# Mutations at the interface between a nanobody and ribosomal protein bS6

The starting design was a nanobody (VHH) modelled against bS6, a protein of the bacterial small ribosomal subunit. All structures and outcomes described here were computed, and none was measured by experiment.

Target sequence: MERKYEGCFLLRGDLSDDEVEKEADFIERSILNEGGNIVKKELWGRKTLAYPIKKMEEAVYYLFYFTAPPDAIARIEDHFRRKENILRYLILQRKKLPEGEEVNAGTKSQ

Starting nanobody sequence: QVQLQESGGGLVQPGGSLRLSCAASGTSIDLLIMGWYRQAPGKERELVASISISGSTDYAESVEGRFTISRDNVKNTLYLQMNSLKPEDTAMYYCRDILFGSWGQGTQVTVSS

The predicted pose of the binder on its target:
């Protein structure tokens, strides 16, 4: 039984664009290897943090929308345990995932 | 530090409505993943509604169609519009910054006939 998830990943703000994409590939592979499927990936870019994490005042926000069996979430998260470039992550179950591209285009307010 | 302050709770009859507010300070609310939680006496705290950084919303099945989460980035405030209230909605309601883990102090909602 698969569930829908949104993963918010905060990557180190000092990464190059190539390094950001390497970390995104790692996140994607972590999800796929544990039986998940990617629905959408969104790079939101560098944002100022509410407070510094590991002395970083900025982070690169990367959002992943995916499906996975519920028991795979802990195993997926274990992939991130020692990843130095992932400052923080939060995986939330959702009833509905974004239906289109450009979710963060700035004109889609409620 | 993100600080959160709820308001808008109270006593209401079944079928009534309330709007809860959560004023945020310390950062812009649109850089947070926000949620409303509730805790009835003797129960665990449960997520009722959430709004992601993208503005995408999600709801517990027990409140879907009756509750609406929203935010006002100008006032830096999170809202929960609660309609068609039932006695089982009676609980302490908490605002939470889910990404960084901050909680508000809570506001009591009591639905009784």
């Amino acid at each position: 039984m698969e569930r829908k998830y949104e993963g918010c990943f905060l990557l180190r703000g000092d990464l190059s664009d190539d390094e950001v994409e390497k970390e995104a590939d790692f996140i994607e592979r972590s999800i796929l290897n544990e039986g998940g499927n990617i629905v959408k990936k969104e790079l939101w870019g560098r944002k100022t943090l509410a407070y510094p994490i590991k002395k970083m005042e900025e982070a690169v926000y990367y959002l992943f929308y995916f499906t996975a069996p519920p028991d795979a979430i802990a195993r997926i998260e274990d992939h991130f345990r020692r990843k130095e470039n992932i400052l923080r992550y939060l995986i939330l179950q959702r009833k509905k995932l974004p239906e289109g591209e450009e979710v963060n285009a700035g004109t889609k307010s409620q | 530090q993100v600080q959160l302050q709820e308001s808008g709770g109270g006593l209401v009859q079944p079928g009534g409505s309330l709007r809860l507010s959560c004023a945020a300070s310390g950062t812009s609310i649109d850089l947070l993943i926000m949620g409303w939680y509730r805790q009835a006496p003797g129960k665990e705290r449960e997520l009722v509604a959430s709004i992601s950084i993208s503005g995408s919303t999600d709801y517990a099945e027990s409140v879907e169609g009756r509750f609406t989460i929203s935010r006002d980035n100008v006032k830096n405030t999170l809202y929960l519009q609660m309609n068609s209230l039932k006695p089982e909605d009676t609980a302490m309601y908490y605002c939470r910054d889910i990404l960084f883990g901050s909680w508000g102090q809570g506001t009591q909602v009591t639905v009784s006939s």

Residues are numbered sequentially along each chain, without an antibody numbering scheme. The nanobody lay across the target's β-strands and adjoining loops, using all three CDRs. CDR1 reached target C8, K47, A50 and L90, while CDR2 met target W44, Y61 and R94. CDR3 rested against target L10, Y51, I53, R88 and L90.

Each variant was compared with the baseline, the best design up to that point. Residues of bS6 are marked "target", and all others belong to the nanobody.

## 1. F100I

In CDR3, F100 lay against target L10, Y51 and I53. With isoleucine there, computed binding went down, and the nanobody could not be placed reliably. A smaller, branched side chain probably could not cover this hydrophobic patch as the flat ring had.

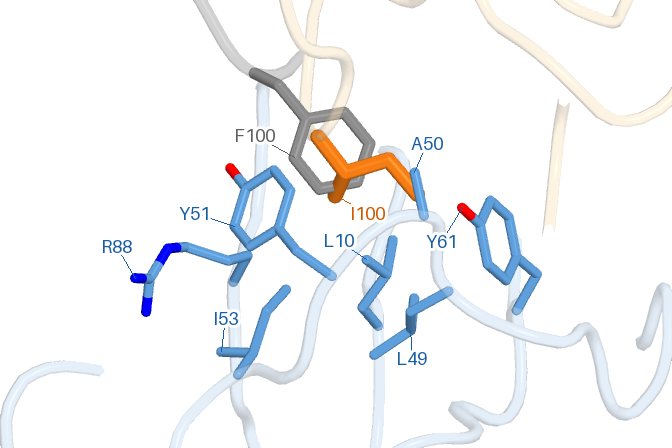
F100I near target L10, Y51 and I53, with the old side chain in gray, the new one in orange and target residues in blue. The close-ups each come from a single predicted structure, whose polar contacts are dashed; a bond that most other predictions lack is treated as absent in the text.

## 2. I33L

I33, in CDR1, contacted target C8 and L90 on the strands. The leucine variant was a poorer predicted binder, with an uncertain binding mode. The two residues are the same size, so shape, perhaps the branch at isoleucine's β-carbon, was the likely issue.

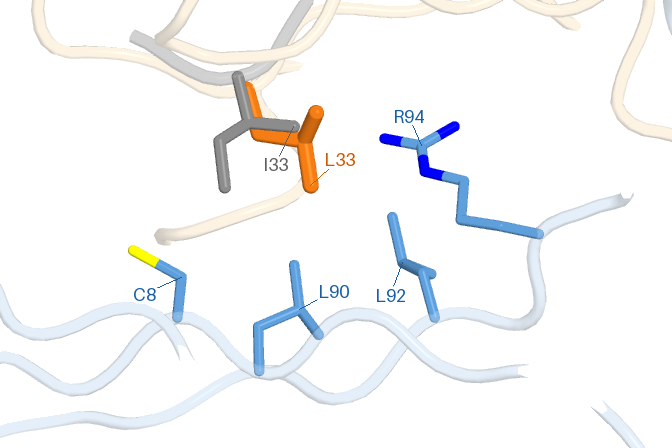
I33L beside target C8, L90, L92 and R94.

## 3. I53V

The CDR2 residue I53 sat against target W44 and Y61. Shortening it to valine left predicted binding about the same, and the baseline stood. V53 reached only target W44, but new hydrogen bonds from the L31 backbone to target Y61 and from S54 to target Y65 may have compensated.

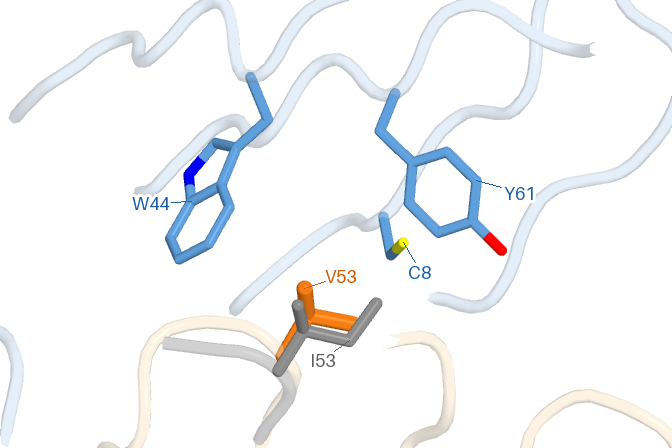
I53V with target C8, W44 and Y61.

## 4. F100V

Valine replaced the F100 ring that met target L10, Y51 and I53. This variant was expected to be a weaker binder, and its position on the target was unresolved. As with isoleucine, a compact aliphatic group seemed unable to stand in for the ring.

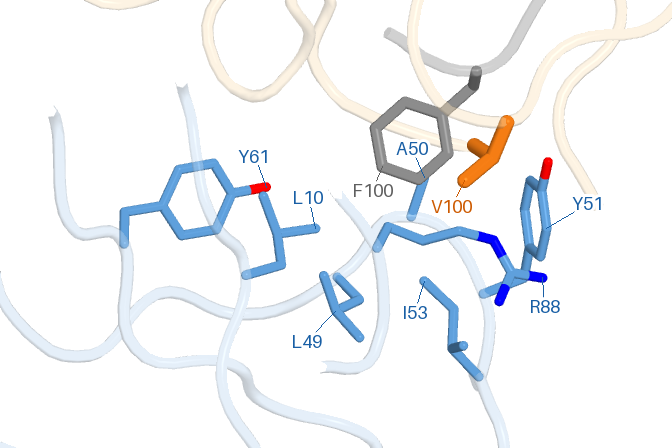
F100V at the patch around target L10, Y51 and I53.

## 5. L31T/F100V

F100V was paired with threonine at L31, a CDR1 residue that leaned on target K47. The pair came out behind in the prediction, again without a dependable placement. F100V alone had done the same, so little could be learned about threonine.

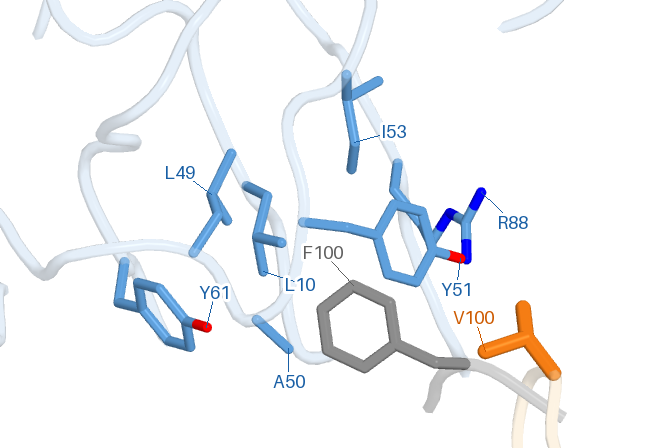
F100V near target L10, Y51 and I53, with the variant laid onto the earlier design's pose.

## 6. L31S/F100L

Serine replaced L31 beside target K47, and leucine replaced F100 beside target L10, Y51 and I53. Computed binding fell, and no trustworthy arrangement of the complex emerged. Loss of the ring was again a plausible cause, although the small serine may have contributed.

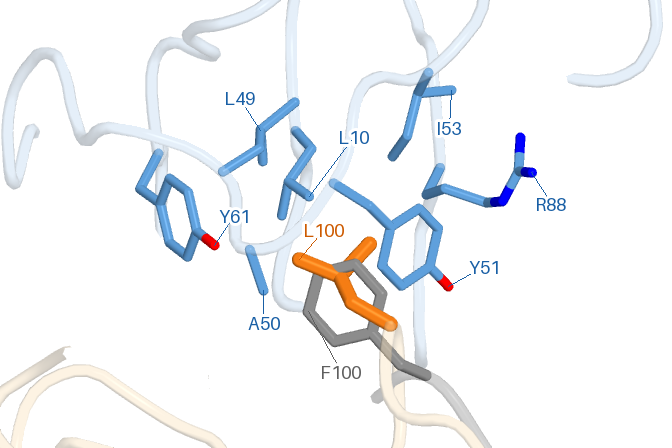
F100L facing target L10, Y51 and I53.

## 7. L31H/I98L

L31 had touched target K47, and I98 in CDR3 had touched target L90. The double mutant came out ahead in the prediction and became the baseline.

H31 kept the contact with target K47, reached target Y61 and hydrogen-bonded to the backbone of target T48. L98 only grazed target L90 and L92. Histidine, which can both pack and hydrogen-bond, was the likelier source of the gain, but neither mutation was tested alone.

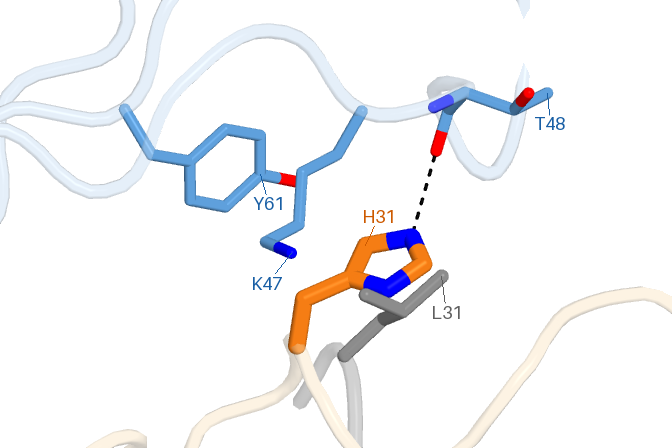
L31H with target K47, T48 and Y61.

## 8. I33V

In the new baseline, I33 contacted target C8, L90 and L92. Valine made little difference to computed binding and was not kept. V33 retained only target L90, and H31 lost its bond to target T48, but L98 settled against target L90 and L99 reached target C8. Unlike leucine, valine preserves the β-branch, which may explain why it was tolerated.

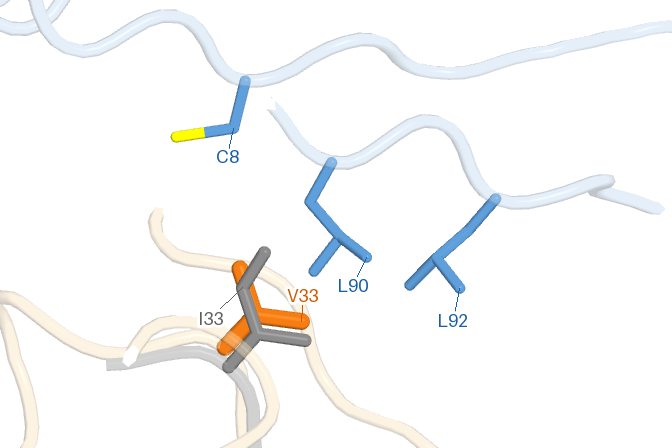
I33V beside target C8, L90 and L92.

## 9. I53F/L98F

Phenylalanine replaced both I53, which met target C8, W44 and Y61, and L98, which skimmed target L90 and L92. The result was a poorer predicted binder.

F53 added target L63, and F98 lay against target L90 and L92. However, H31 lost contact with target Y61, I33 with target L90 and L99 with target L10. One or both rings may have displaced neighbors that already fitted well.

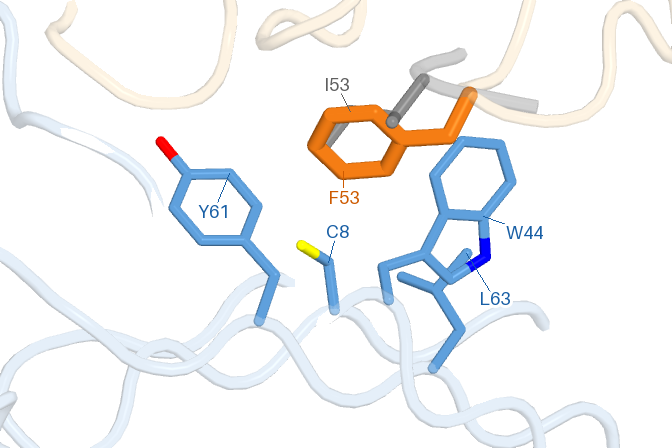
I53F among target C8, W44, Y61 and L63.

## 10. Y59I

Y59, in CDR2, made only a glancing contact with target K95. Predicted binding was essentially unchanged with isoleucine, so tyrosine stayed. I59 hydrogen-bonded to target K95 through its backbone, an interaction that needs no particular side chain, and S54 gained contact with target W44.

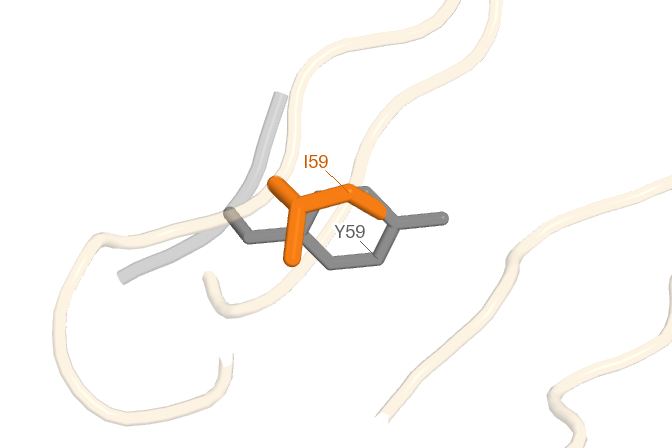
Y59I, with no target residue close enough to be drawn.

## 11. I33V/S52T/F100Y

I33 contacted target C8, L90 and L92, S52 in CDR2 hydrogen-bonded to target E6, and F100 covered target L10, L49, A50 and Y51. Computed binding went up, and all three mutations were carried forward.

V33 touched only target L90. T52 kept the bond to target E6 and also packed against it. Y100 lay on target A50 and Y51 and hydrogen-bonded to the backbone of target A50. Elsewhere, D58 formed a salt bridge with target K95. Both S52T and F100Y added an interaction with a small chemical change, but the gain could not be assigned to any one mutation.

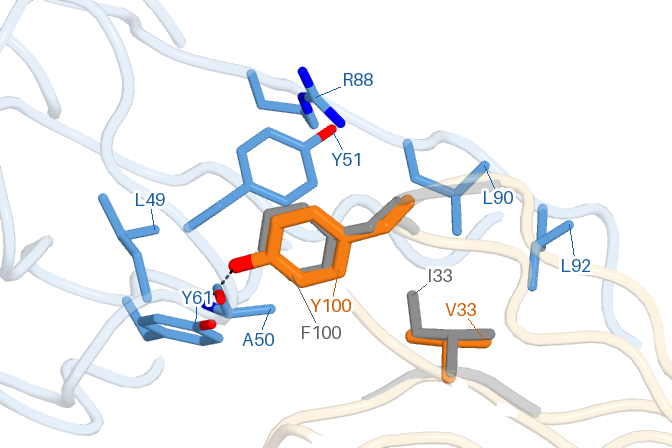
F100Y and I33V with target A50, Y51, R88, L90 and L92.

## 12. D58T

D58, in CDR2, lay against target R94 and K95, forming a salt bridge with the lysine and a hydrogen bond to its backbone. The threonine variant was expected to be a much weaker binder.

T58 made no lasting contact. Hydrogen bonds from S50 and the S56 backbone to target R94 also disappeared, as did the one from the Y59 backbone to target K95. The negative charge probably anchored this whole stretch to the target's basic loop.

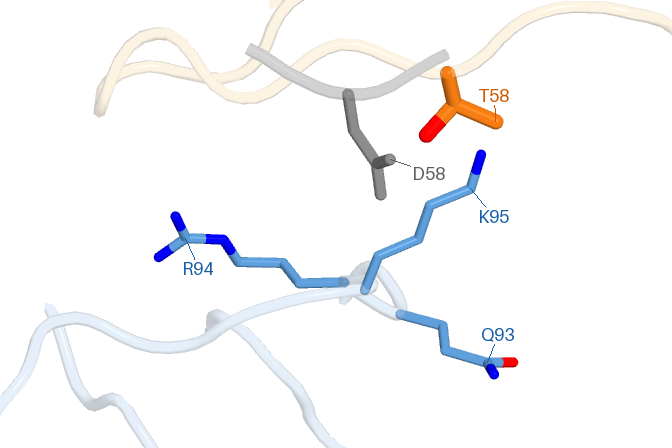
D58T next to target Q93, R94 and K95.

## 13. G26F/T57V/Y59R

G26 in CDR1 brushed target A50, T57 in CDR2 brushed target R94, and the Y59 backbone bonded to target K95. This variant came out far behind in the prediction.

F26 found no stable partner, while V57 and R59 repeated the old contacts, so the contacts did not explain the drop. Arginine may have been repelled by the basic loop, or losing glycine may have strained CDR1.

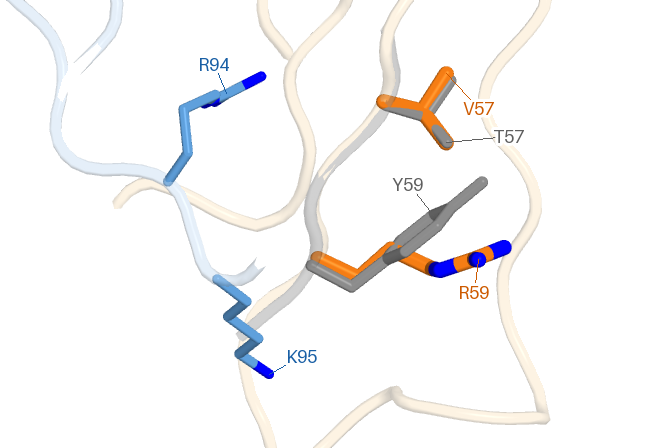
Y59R and T57V near target R94 and K95.

## 14. S50F

S50, in CDR2, hydrogen-bonded to target R94. Phenylalanine gave a better predicted binder, which became the baseline.

F50 rested against target L92 and R94, and the D58 salt bridge moved from target K95 to target R94. Hydrogen bonds from T52 to target E6 and from the S56 backbone to target R94 were lost. Covering the leucine and the long arginine side chain with a ring apparently outweighed those losses.

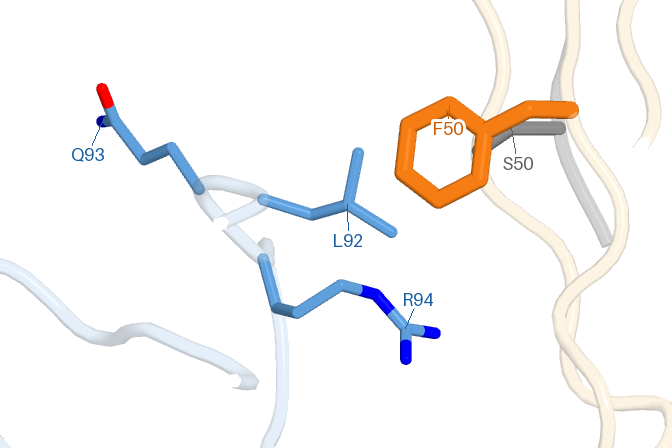
S50F with target L92, Q93 and R94.

## 15. H31Y

H31 touched target K47, hydrogen-bonded to the backbone of target T48 and bonded through its own backbone to target Y61. With tyrosine, computed binding held about level, and histidine was retained. Y31 kept the contacts with target K47 and Y61 but not T48, suggesting that this bond was dispensable when another ring lay along the lysine.

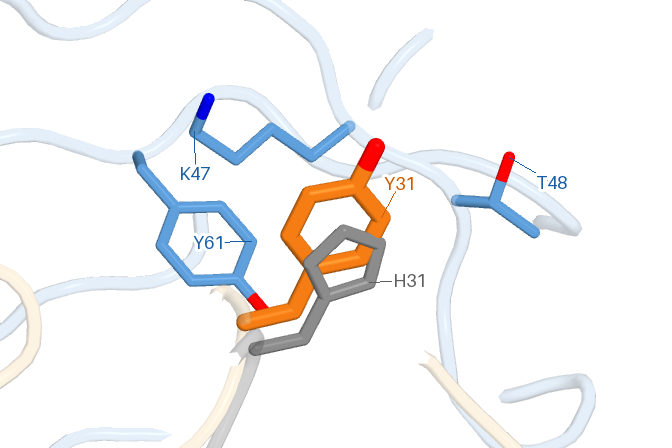
H31Y beside target K47, T48 and Y61.

## 16. Y100F

Y100 lay on target A50 and Y51 and bonded to the backbone of target A50. Returning to phenylalanine produced a comparable predicted binder, and the baseline did not change. F100 lost that bond but also covered target L10, L49 and I53, and its backbone bonded to target Y51. The ring therefore appeared to matter more than the hydroxyl.

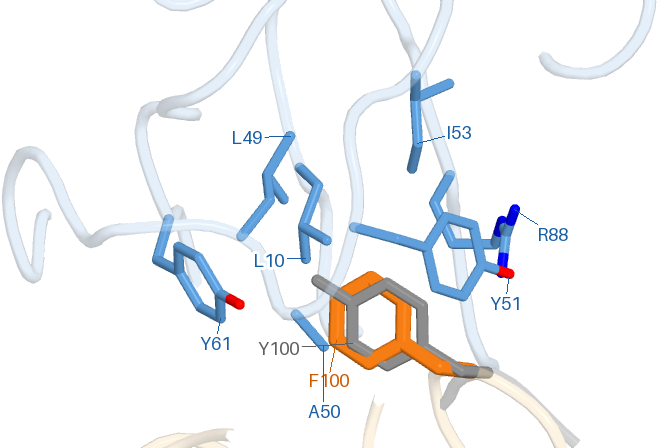
Y100F among target L10, L49, A50, Y51 and I53.

## 17. D30G

D30, in CDR1, had no persistent contact with the target. The glycine variant was expected to be a stronger binder and was adopted. G30 made no steady contact either, leaving the gain unexplained by the interface. Glycine may have eased the loop's conformation or removed an unfavorable charge.

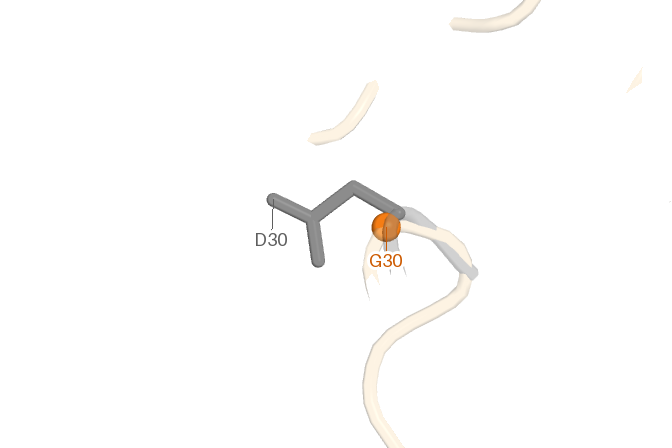
D30G, with no target residue near enough to be shown.

## 18. T27Y

T27, in CDR1, sat against target A50. Computed binding went down with tyrosine. Y27 still touched only target A50, and although Y100 gained target L49 and I53, H31 lost its hydrogen bonds to target T48 and Y61. L99 also parted from target Y61. The bulky ring probably shifted CDR1 out of position.

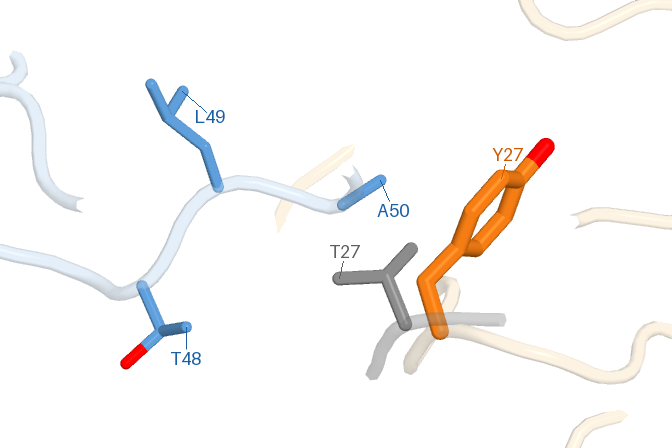
T27Y near target T48, L49 and A50.

## 19. T52A/S54R/Y100E

T52 contacted target E6, S54 in CDR2 contacted target W44, and Y100 met target A50, Y51 and R88. The triple mutant was a far poorer predicted binder.

A52 only grazed target E6 and R94. R54 touched target W44 and L63 and formed a salt bridge with target E42, but came close to the like charge of target K40. E100 lost target A50, and L99 lost target Y61 and R88. Replacing the ring with a charge on a largely hydrophobic patch was a likely cause, though the mutations were not separated.

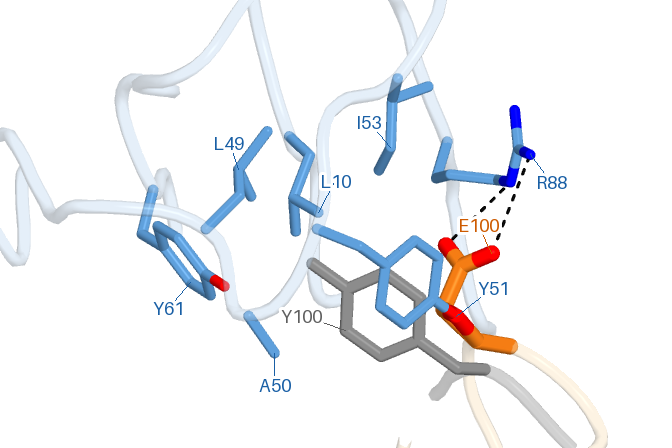
Y100E facing target L10, A50, Y51 and R88.

## The best design

The best design was variant 17, which carried D30G/L31H/I33V/S50F/S52T/I98L/F100Y. It came out far ahead of the start in the prediction, and its interface was modelled with confidence.

Final nanobody sequence: QVQLQESGGGLVQPGGSLRLSCAASGTSIGHLVMGWYRQAPGKERELVAFITISGSTDYAESVEGRFTISRDNVKNTLYLQMNSLKPEDTAMYYCRDLLYGSWGQGTQVTVSS

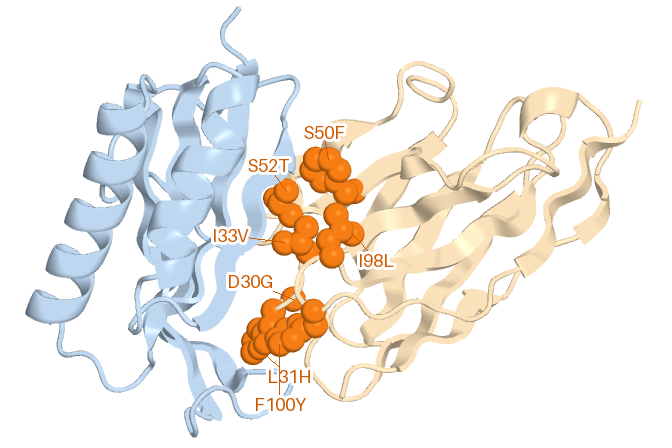
The final complex, with the target in pale blue, the nanobody in pale orange and side chains that differ from the start as orange spheres.

## What the target wants from a binder

The predictions favored a binder that held two regions of bS6. At the loop bearing target A50 and Y51, they favored an aromatic residue at position 100, either phenylalanine or tyrosine, with L99 alongside against target L10, Y61 and R88. At target R94 and K95, they favored the negative charge of D58, with F50 covering target L92 and R94. Framework residue E64 also formed a salt bridge with target K95 in the final model, although it was never varied.

Between these regions, the models preferred modest β-branched residues, isoleucine or valine, at position 33 over target L90 and at position 53 against target W44. Histidine or tyrosine suited position 31 beside target K47, and glycine was preferred to aspartate at position 30.

The clearest changes to avoid, as computed, were losing the ring at position 100, removing the charge at 58, and placing leucine at 33 or tyrosine at 27. Paired phenylalanines at 53 and 98 were also disfavored. Arginine at 54 or 59, each near a target lysine, appeared only in combinations with much weaker predicted binding, so its own effect remained uncertain.